# Shaping a nanobody against Immunity protein 8

A phenylalanine stands out from the β-strands of Immunity protein 8 from Clostridiaceae, on a face it shares with a tyrosine, histidines and many acidic side chains. This face is the target of the nanobody followed here.

Target sequence: MCIRIVSLSIKPKEVLELLMRDVDGDLIHHEYHEIEDDIGFGYVVIEKFYTMPKHEKMIVVNTENLDHITNATIIVTPDYEEWVYHFDLESYDVCMDEIMEILDEYILEEREE

Starting nanobody: QVQLVESGGGLVQAGGSLRLSCAASGSVSSIYNWGWYRQAPGKQRELVAAILGSGRTGYADSVKGRFTISRDNAKNTVYLQMNSLKPGDTAVYYCNLDILIPRGAAAYWGQGTQVTVSS

Backbone model:
């Protein structure tokens, strides 16, 4: 499992729209909950299929600006039993790098967990 | 599967208080967001309070300072403390739980609990 936390110059709704548009994978689910104009939280769940080795990964991005700063938590995890296949950390990094590339021009800061 | 059950609604006079509870049954993962929504007759459902997995909270302007969202992770329960209630707070209140898990989408809604504030 790989986790990155970033602040962004765009709003959560725009973050979700970019990811749904640009991530190469299957959109499983998405939500956006608005509490005030342009203030809210949401997430997107995307499944990626790999052929070498054959396996699936889940990308989860949870984003919010409840304190008026857009934050996103980006999680790449195994699609089924998360504790069974922890042998290939490089494939998590490759998947995470795709997400970070899509968001790159909007990233203001990255935080440690 | 997760089921959400709200409780604590009822009839109260203006200026009074109520505490809503929403308990999740079943397996809840560590990545989740709770929300309280309300819907008055003839109106769209609106989000009034949220508590995210990080512990960060948010409130609609109409309830700020009067409502407080909190949670008890050991009981898989979210609460809404509603103080200084006004007739305009009359609605059916729904809890919402978004679970962000490896098995994909898990958004759950309760059946709702009626809150009626009389003047």
């Amino acid at each position: 499992m790989c986790i990155r936390i970033v602040s962004l110059s765009i709003k959560p709704k725009e973050v979700l729209e970019l990811l749904m548009r640009d991530v190469d994978g299957d959109l499983i689910h998405h939500e956006y909950h608005e509490i005030e104009d342009d203030i809210g939280f949401g997430y997107v769940v995307i499944e990626k299929f790999y052929t070498m080795p054959k396996h699936e990964k889940m990308i989860v991005v949870n984003t919010e600006n409840l304190d008026h700063i857009t934050n996103a938590t980006i999680i790449v995890t195994p699609d089924y039993e998360e504790w069974v296949y922890h042998f290939d950390l490089e494939s998590y990094d490759v998947c995470m790098d795709e997400i970070m590339e899509i968001l790159d021009e909007y990233i203001l800061e990255e935080r440690e967990e | 599967q997760v089921q959400l059950v709200e409780s604590g609604g009822g009839l109260v006079q203006a200026g009074g208080s109520l505490r809503l509870s929403c308990a999740a049954s079943g397996s809840v993962s560590s990545i989740y967001n709770w929300g309280w929504y309300r819907q008055a007759p003839g109106k769209q459902r609106e989000l009034v309070a949220a508590i995210l997995g990080s512990g960060r909270t948010g409130y609609a302007d109409s309830v700020k300072g009067r409502f407080t969202i909190s949670r008890d992770n050991a009981k898989n329960t979210v609460y809404l403390q509603m103080n200084s209630l006004k007739p305009g707070d009359t609605a059916v209140y729904y809890c919402n739980l978004d679970i962000l898990i490896p098995r994909g989408a898990a958004a759950y809604w309760g059946q709702g609990t009626q809150v009626t504030v009389s003047s």

All structures and effects are computed rather than measured, with each outcome drawn from a comparison of predicted interfaces. Numbering is sequential along each chain and follows no antibody scheme.

In the starting model, nanobody residues N33, L47, A50 and L52 surround that phenylalanine, target F41. Both the framework and the three binding loops, CDR1 to CDR3, make contacts. Each design is built from and compared with the template, the best sequence so far.

## 1. A107G

A107G in CDR3 is predicted to diminish binding. The alanine's methyl group rests against target E31, and without it the nanobody cannot be placed reliably. Glycine removes a contact and frees the backbone, and either may contribute.

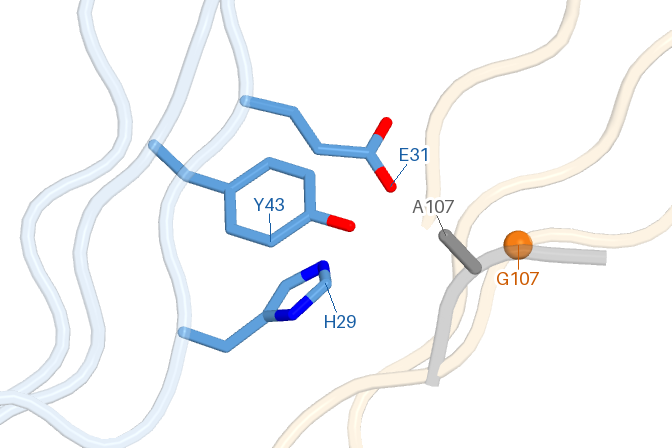
A107G near target H29, E31 and Y43, with the old side chain in gray, the new in orange and target residues in blue. Throughout, dashed lines are the polar contacts of just the one model drawn; the text counts only contacts that most of the models share.

## 2. A50I

With A50I in CDR2, the modelled interface deteriorates. Alanine lies against target F41, whereas the isoleucine variant has no well-defined binding mode. There may be too little room beside the ring for a larger, branched side chain.

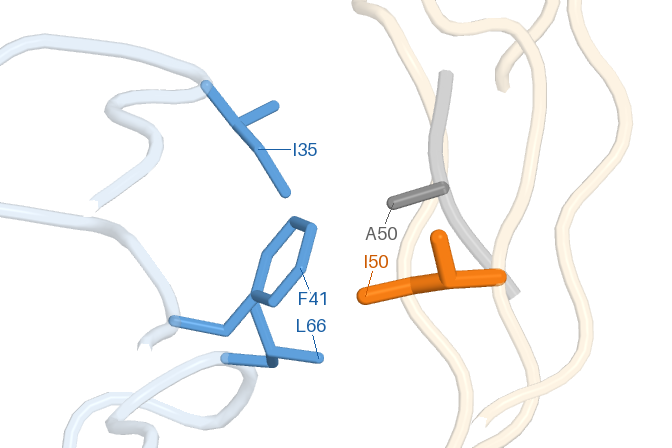
A50I beside target I35, F41 and L66.

## 3. Y59D

The predicted effect of Y59D in CDR2 is strongly negative. The tyrosine only grazes target I35 and E36, yet its replacement leaves the docking uncertain. Repulsion between aspartate and target E36 is one possible cause, and loss of the ring is another.

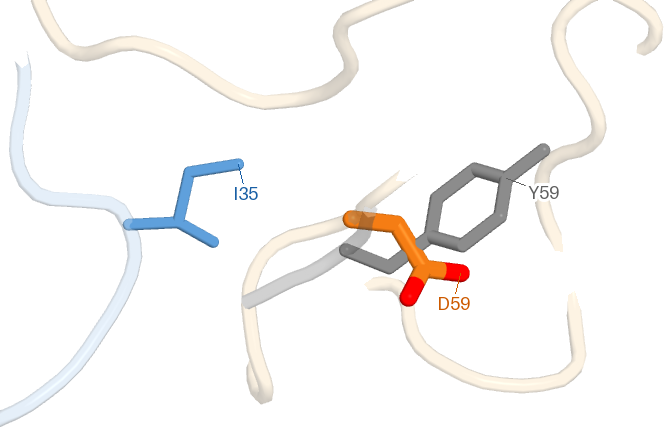
Y59D next to target I35.

## 4. Y59W

Y59W, at the same position, greatly reduces predicted binding. Tryptophan is aromatic and uncharged but also yields no dependable complex, so charge cannot explain both results. Tyrosine's particular shape may support the nanobody's local structure, since its light target contacts hardly account for such losses.

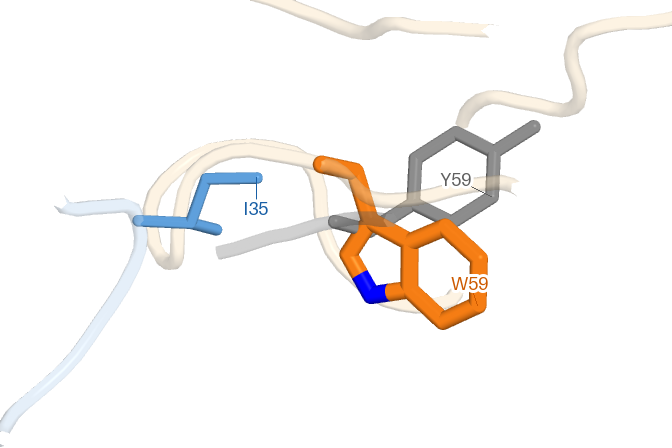
Y59W alongside target I35.

## 5. L100V

L100V in CDR3 leaves predicted binding essentially unchanged. Leucine touches target Y43, V60 and N62, while the shorter valine touches target M58 and V60. One set of hydrophobic contacts seems to substitute for the other, and the template keeps leucine.

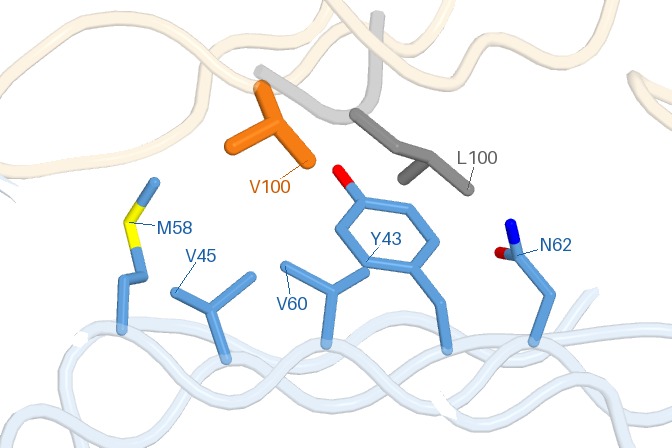
L100V among target Y43, V45, M58, V60 and N62.

## 6. D98L

D98L in CDR3 is predicted to destabilize the complex severely. The aspartate sits near the like charge of target E31, but it also hydrogen-bonds to target H33 and leans on target Y43. Leucine gives no trustworthy arrangement, suggesting that the polar interactions are worth more than relief from repulsion.

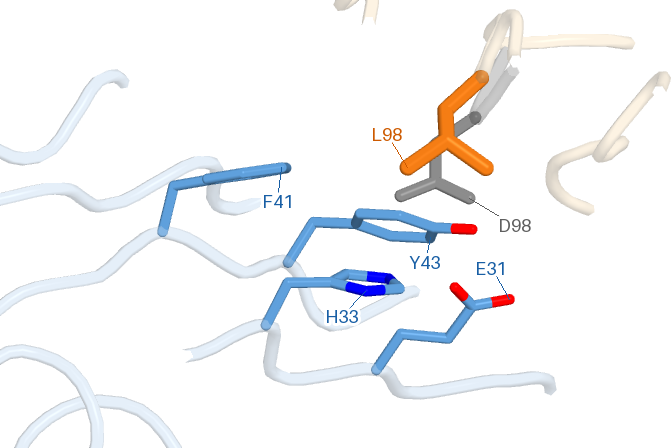
D98L with target E31, H33, F41 and Y43.

## 7. L100G

Predicted binding is sharply reduced by L100G. The side chain that met target Y43, V60 and N62 is gone, and the nanobody's placement becomes unclear. Since valine is tolerated, this position probably needs some hydrophobic bulk, a backbone stiffer than glycine's, or both.

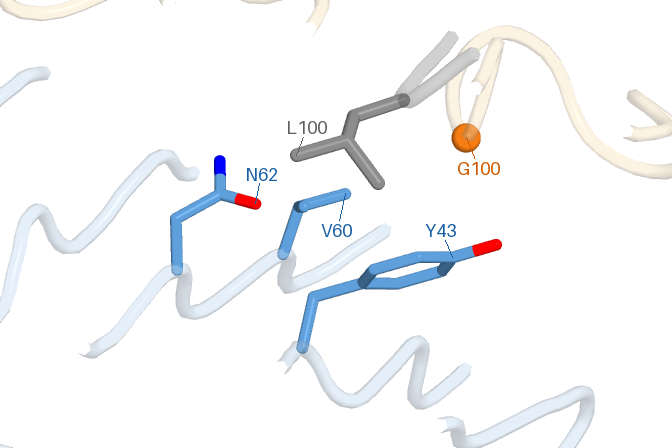
L100G opposite target Y43, V60 and N62.

## 8. R56W

The modelled interface deteriorates markedly with R56W in CDR2. Arginine forms salt bridges with target E64 and D67 and lies along target L66. Tryptophan cannot pair with those acids, which plausibly explains why no convincing complex emerges. The starting sequence remains the template.

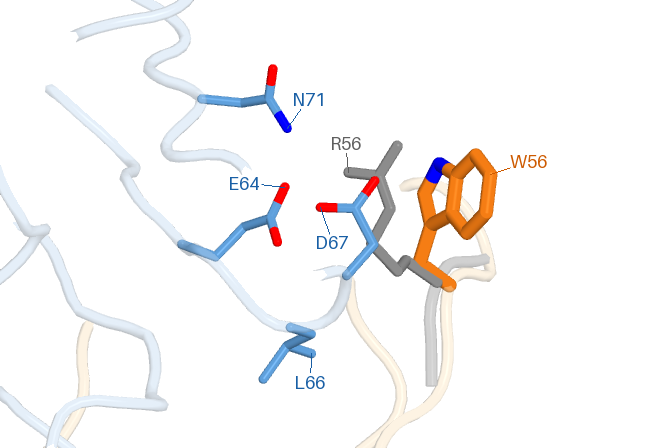
R56W laid onto the earlier design's pose, with target E64, L66, D67 and N71.

## 9. G104S

G104S in CDR3 is predicted to boost binding. Glycine brushes target I28, V45 and M58, while serine makes no consistent contact. Elsewhere, nanobody D98 settles against target H33 and nanobody R103 against target Y80, though nanobody N33 loses its hydrogen bond to target N62. Serine may act indirectly by restraining the loop, and it joins the template.

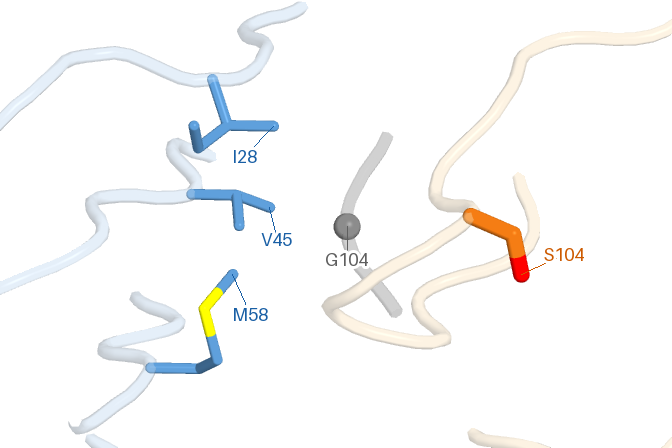
G104S near target I28, V45 and M58.

## 10. Y32I

Y32I in CDR1 has a positive predicted effect. Tyrosine has no stable partner on the target, but isoleucine reaches target Y43. Nanobody D98 gains a hydrogen bond to that residue and eases away from target E31, while nanobody R103 gains salt bridges with target E47 and E56.

These gains apparently outweigh the packing lost between nanobody D98 and target H33, and between nanobody L100 and target Y43. A mutation in one loop can thus rearrange another's contacts. The template now carries Y32I and G104S.

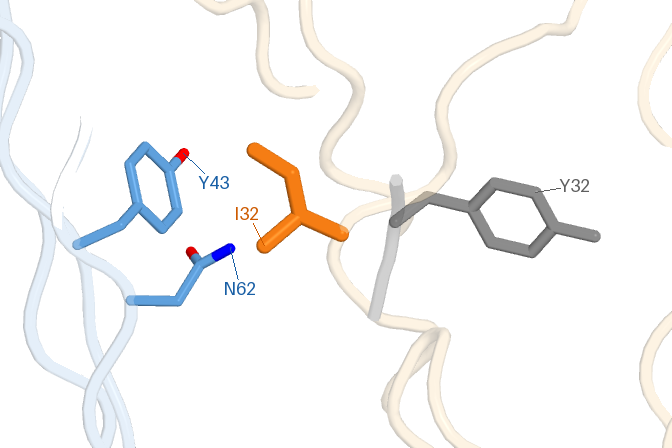
Y32I beside target Y43 and N62.

## 11. S104G

Restoring glycine with S104G reduces predicted binding. Both residues merely skim the target, but with glycine, nanobody D98 loses its hydrogen bond to target H33 and lies near target E31 again. This supports an indirect role for position 104 in shaping CDR3, and serine stays.

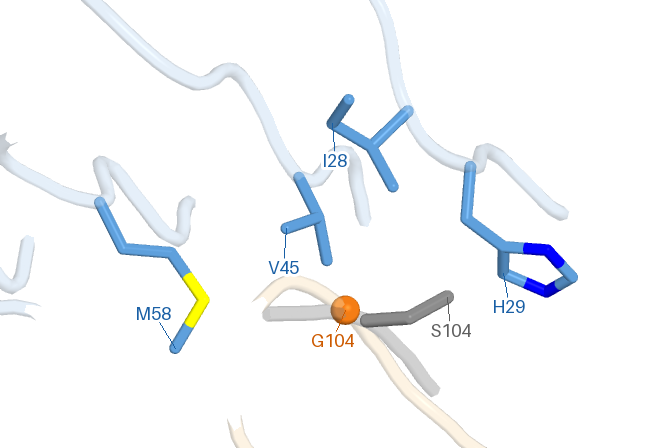
S104G with target I28, H29, V45 and M58.

## 12. D98N

D98N is predicted to diminish binding greatly. Asparagine preserves the packing and hydrogen bond with target Y43 but loses the hydrogen bond to target H33. Together with D98L, this suggests that a carboxylate facing the histidine is valuable, and that even an amide of similar size cannot replace it.

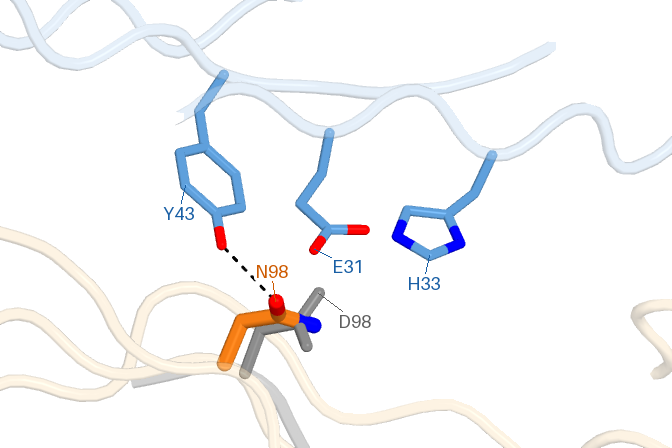
D98N among target E31, H33 and Y43.

## 13. P102S

For P102S in CDR3, the predicted effect is strongly negative. Proline sits against target E81, whereas serine holds no lasting contact. Proline also restricts the backbone, so a looser loop may add to the cost.

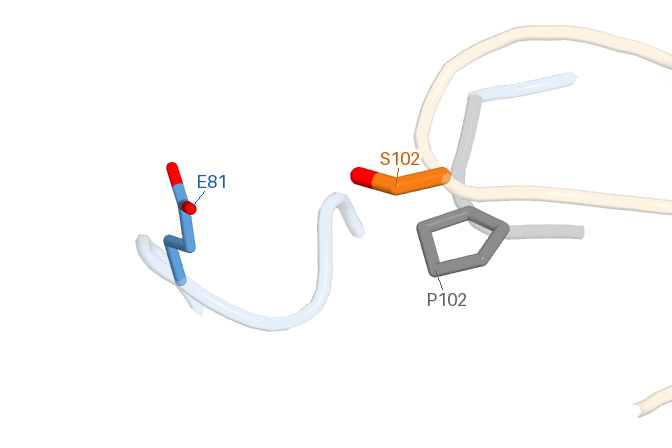
P102S next to target E81.

## 14. I32L

Predicted binding is about the same with I32L. Leucine maintains the contact with target Y43, although nanobody D98 loses its hydrogen bond to that tyrosine. Either aliphatic side chain appears adequate, and isoleucine remains in the template.

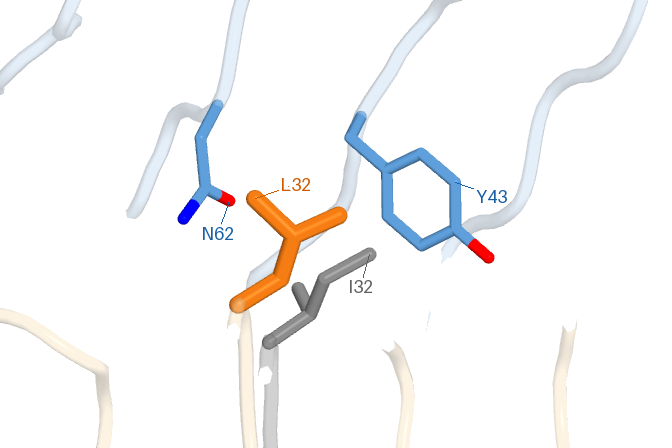
I32L alongside target Y43 and N62.

## 15. R56K

R56K is predicted to stabilize the complex. Lysine keeps arginine's salt bridges with target E64 and D67 and its packing against target E64 and L66. Meanwhile, nanobody D98 loses its hydrogen bond to target Y43 and comes near target E31.

These contacts do not explain the gain, though the contrast with tryptophan suggests that positive charge suits this acidic spot. R56K is carried forward.

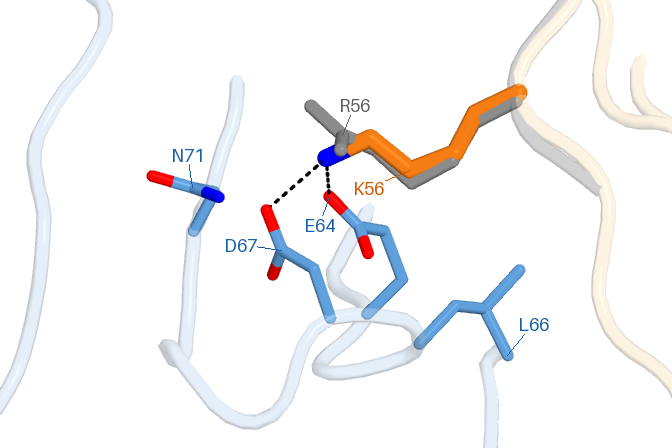
R56K facing target E64, L66, D67 and N71.

## 16. L52S

With L52S in CDR2, predicted binding falls steeply. Leucine spans target F41, E64 and L66, of which serine retains only E64. Farther away, nanobody L100 loses target V60 and nanobody A105 loses target H29.

New contacts from nanobody I32 and N33 to target N62, and from nanobody K56 to target D67, do not compensate. A small polar residue probably leaves the hydrophobic patch poorly covered.

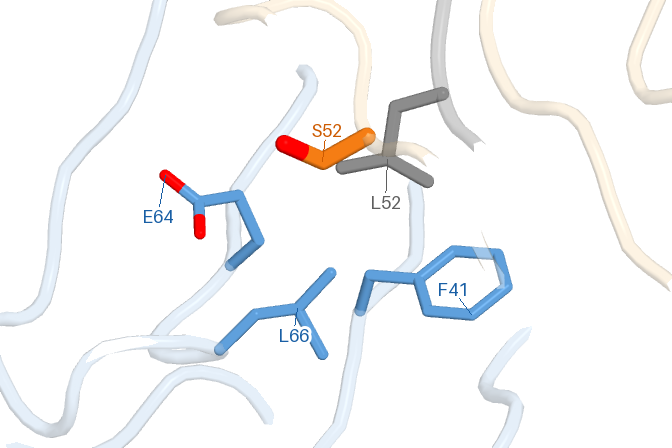
L52S with target F41, E64 and L66.

## 17. S104F

S104F has a roughly neutral predicted effect. Serine's faint contacts with target I28, H29, V45 and M58 give way to a glancing one with target E81. Nanobody L100 gains target Y43, and nanobody P102 gains target M58 and V60, while packing is lost between nanobody R103 and target D79 and between nanobody A105 and target Y43.

That such different side chains fare alike suggests the main benefit here lies in replacing glycine. The template keeps serine.

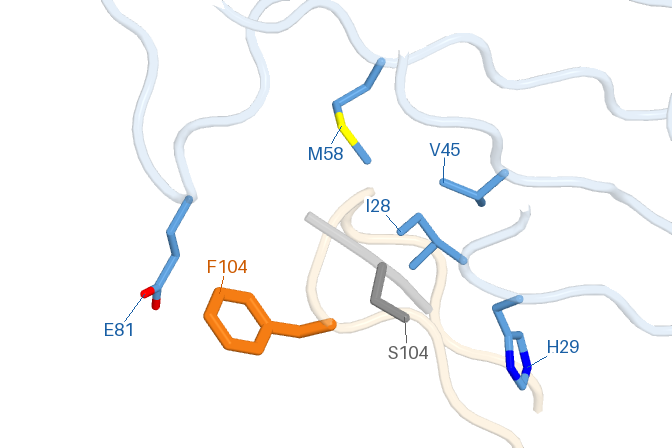
S104F near target I28, H29, V45, M58 and E81.

## What this target wants from a binder

The best design combines Y32I, R56K and G104S. Its interface is modelled with confidence, and its predicted binding is greatly improved over the start.

Final nanobody: QVQLVESGGGLVQAGGSLRLSCAASGSVSSIINWGWYRQAPGKQRELVAAILGSGKTGYADSVKGRFTISRDNAKNTVYLQMNSLKPGDTAVYYCNLDILIPRSAAAYWGQGTQVTVSS

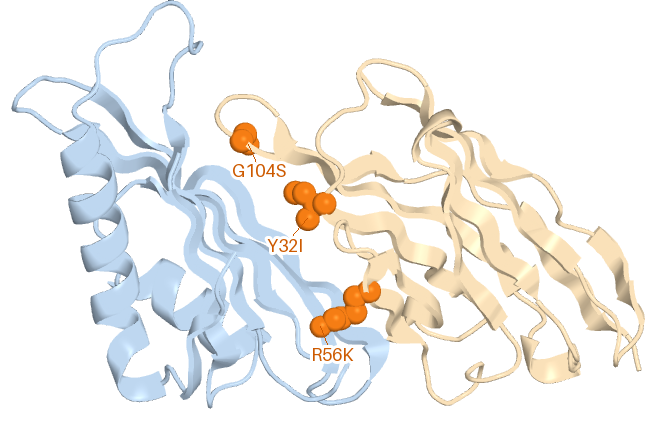
The whole final complex, with the target in pale blue, the nanobody in pale orange and the side chains changed by Y32I, R56K and G104S as orange spheres.

The predictions favor well-fitted hydrophobic contacts across the target's strands. On the nanobody, that means a small A50 and a larger L52 against target F41, isoleucine or leucine at position 32 against target Y43, and leucine or valine at position 100 against target V60.

They also favor specific polar partners. Nanobody D98 and framework Y37 hydrogen-bond to target H33, and a positive residue at nanobody position 56, preferably lysine, pairs with target E64 and D67. Nanobody R103 forms salt bridges with target E47, E56 and D79, although neither it nor Y37 is tested by mutation. Around these contacts, the models prefer nanobody Y59, P102 and A107, with serine or phenylalanine at position 104.

The changes predicted to weaken binding, and so best avoided in this nanobody, are glycine at 100, 104 or 107, isoleucine at 50, serine at 52 or 102, tryptophan at 56, aspartate or tryptophan at 59, and removal of the carboxylate at 98.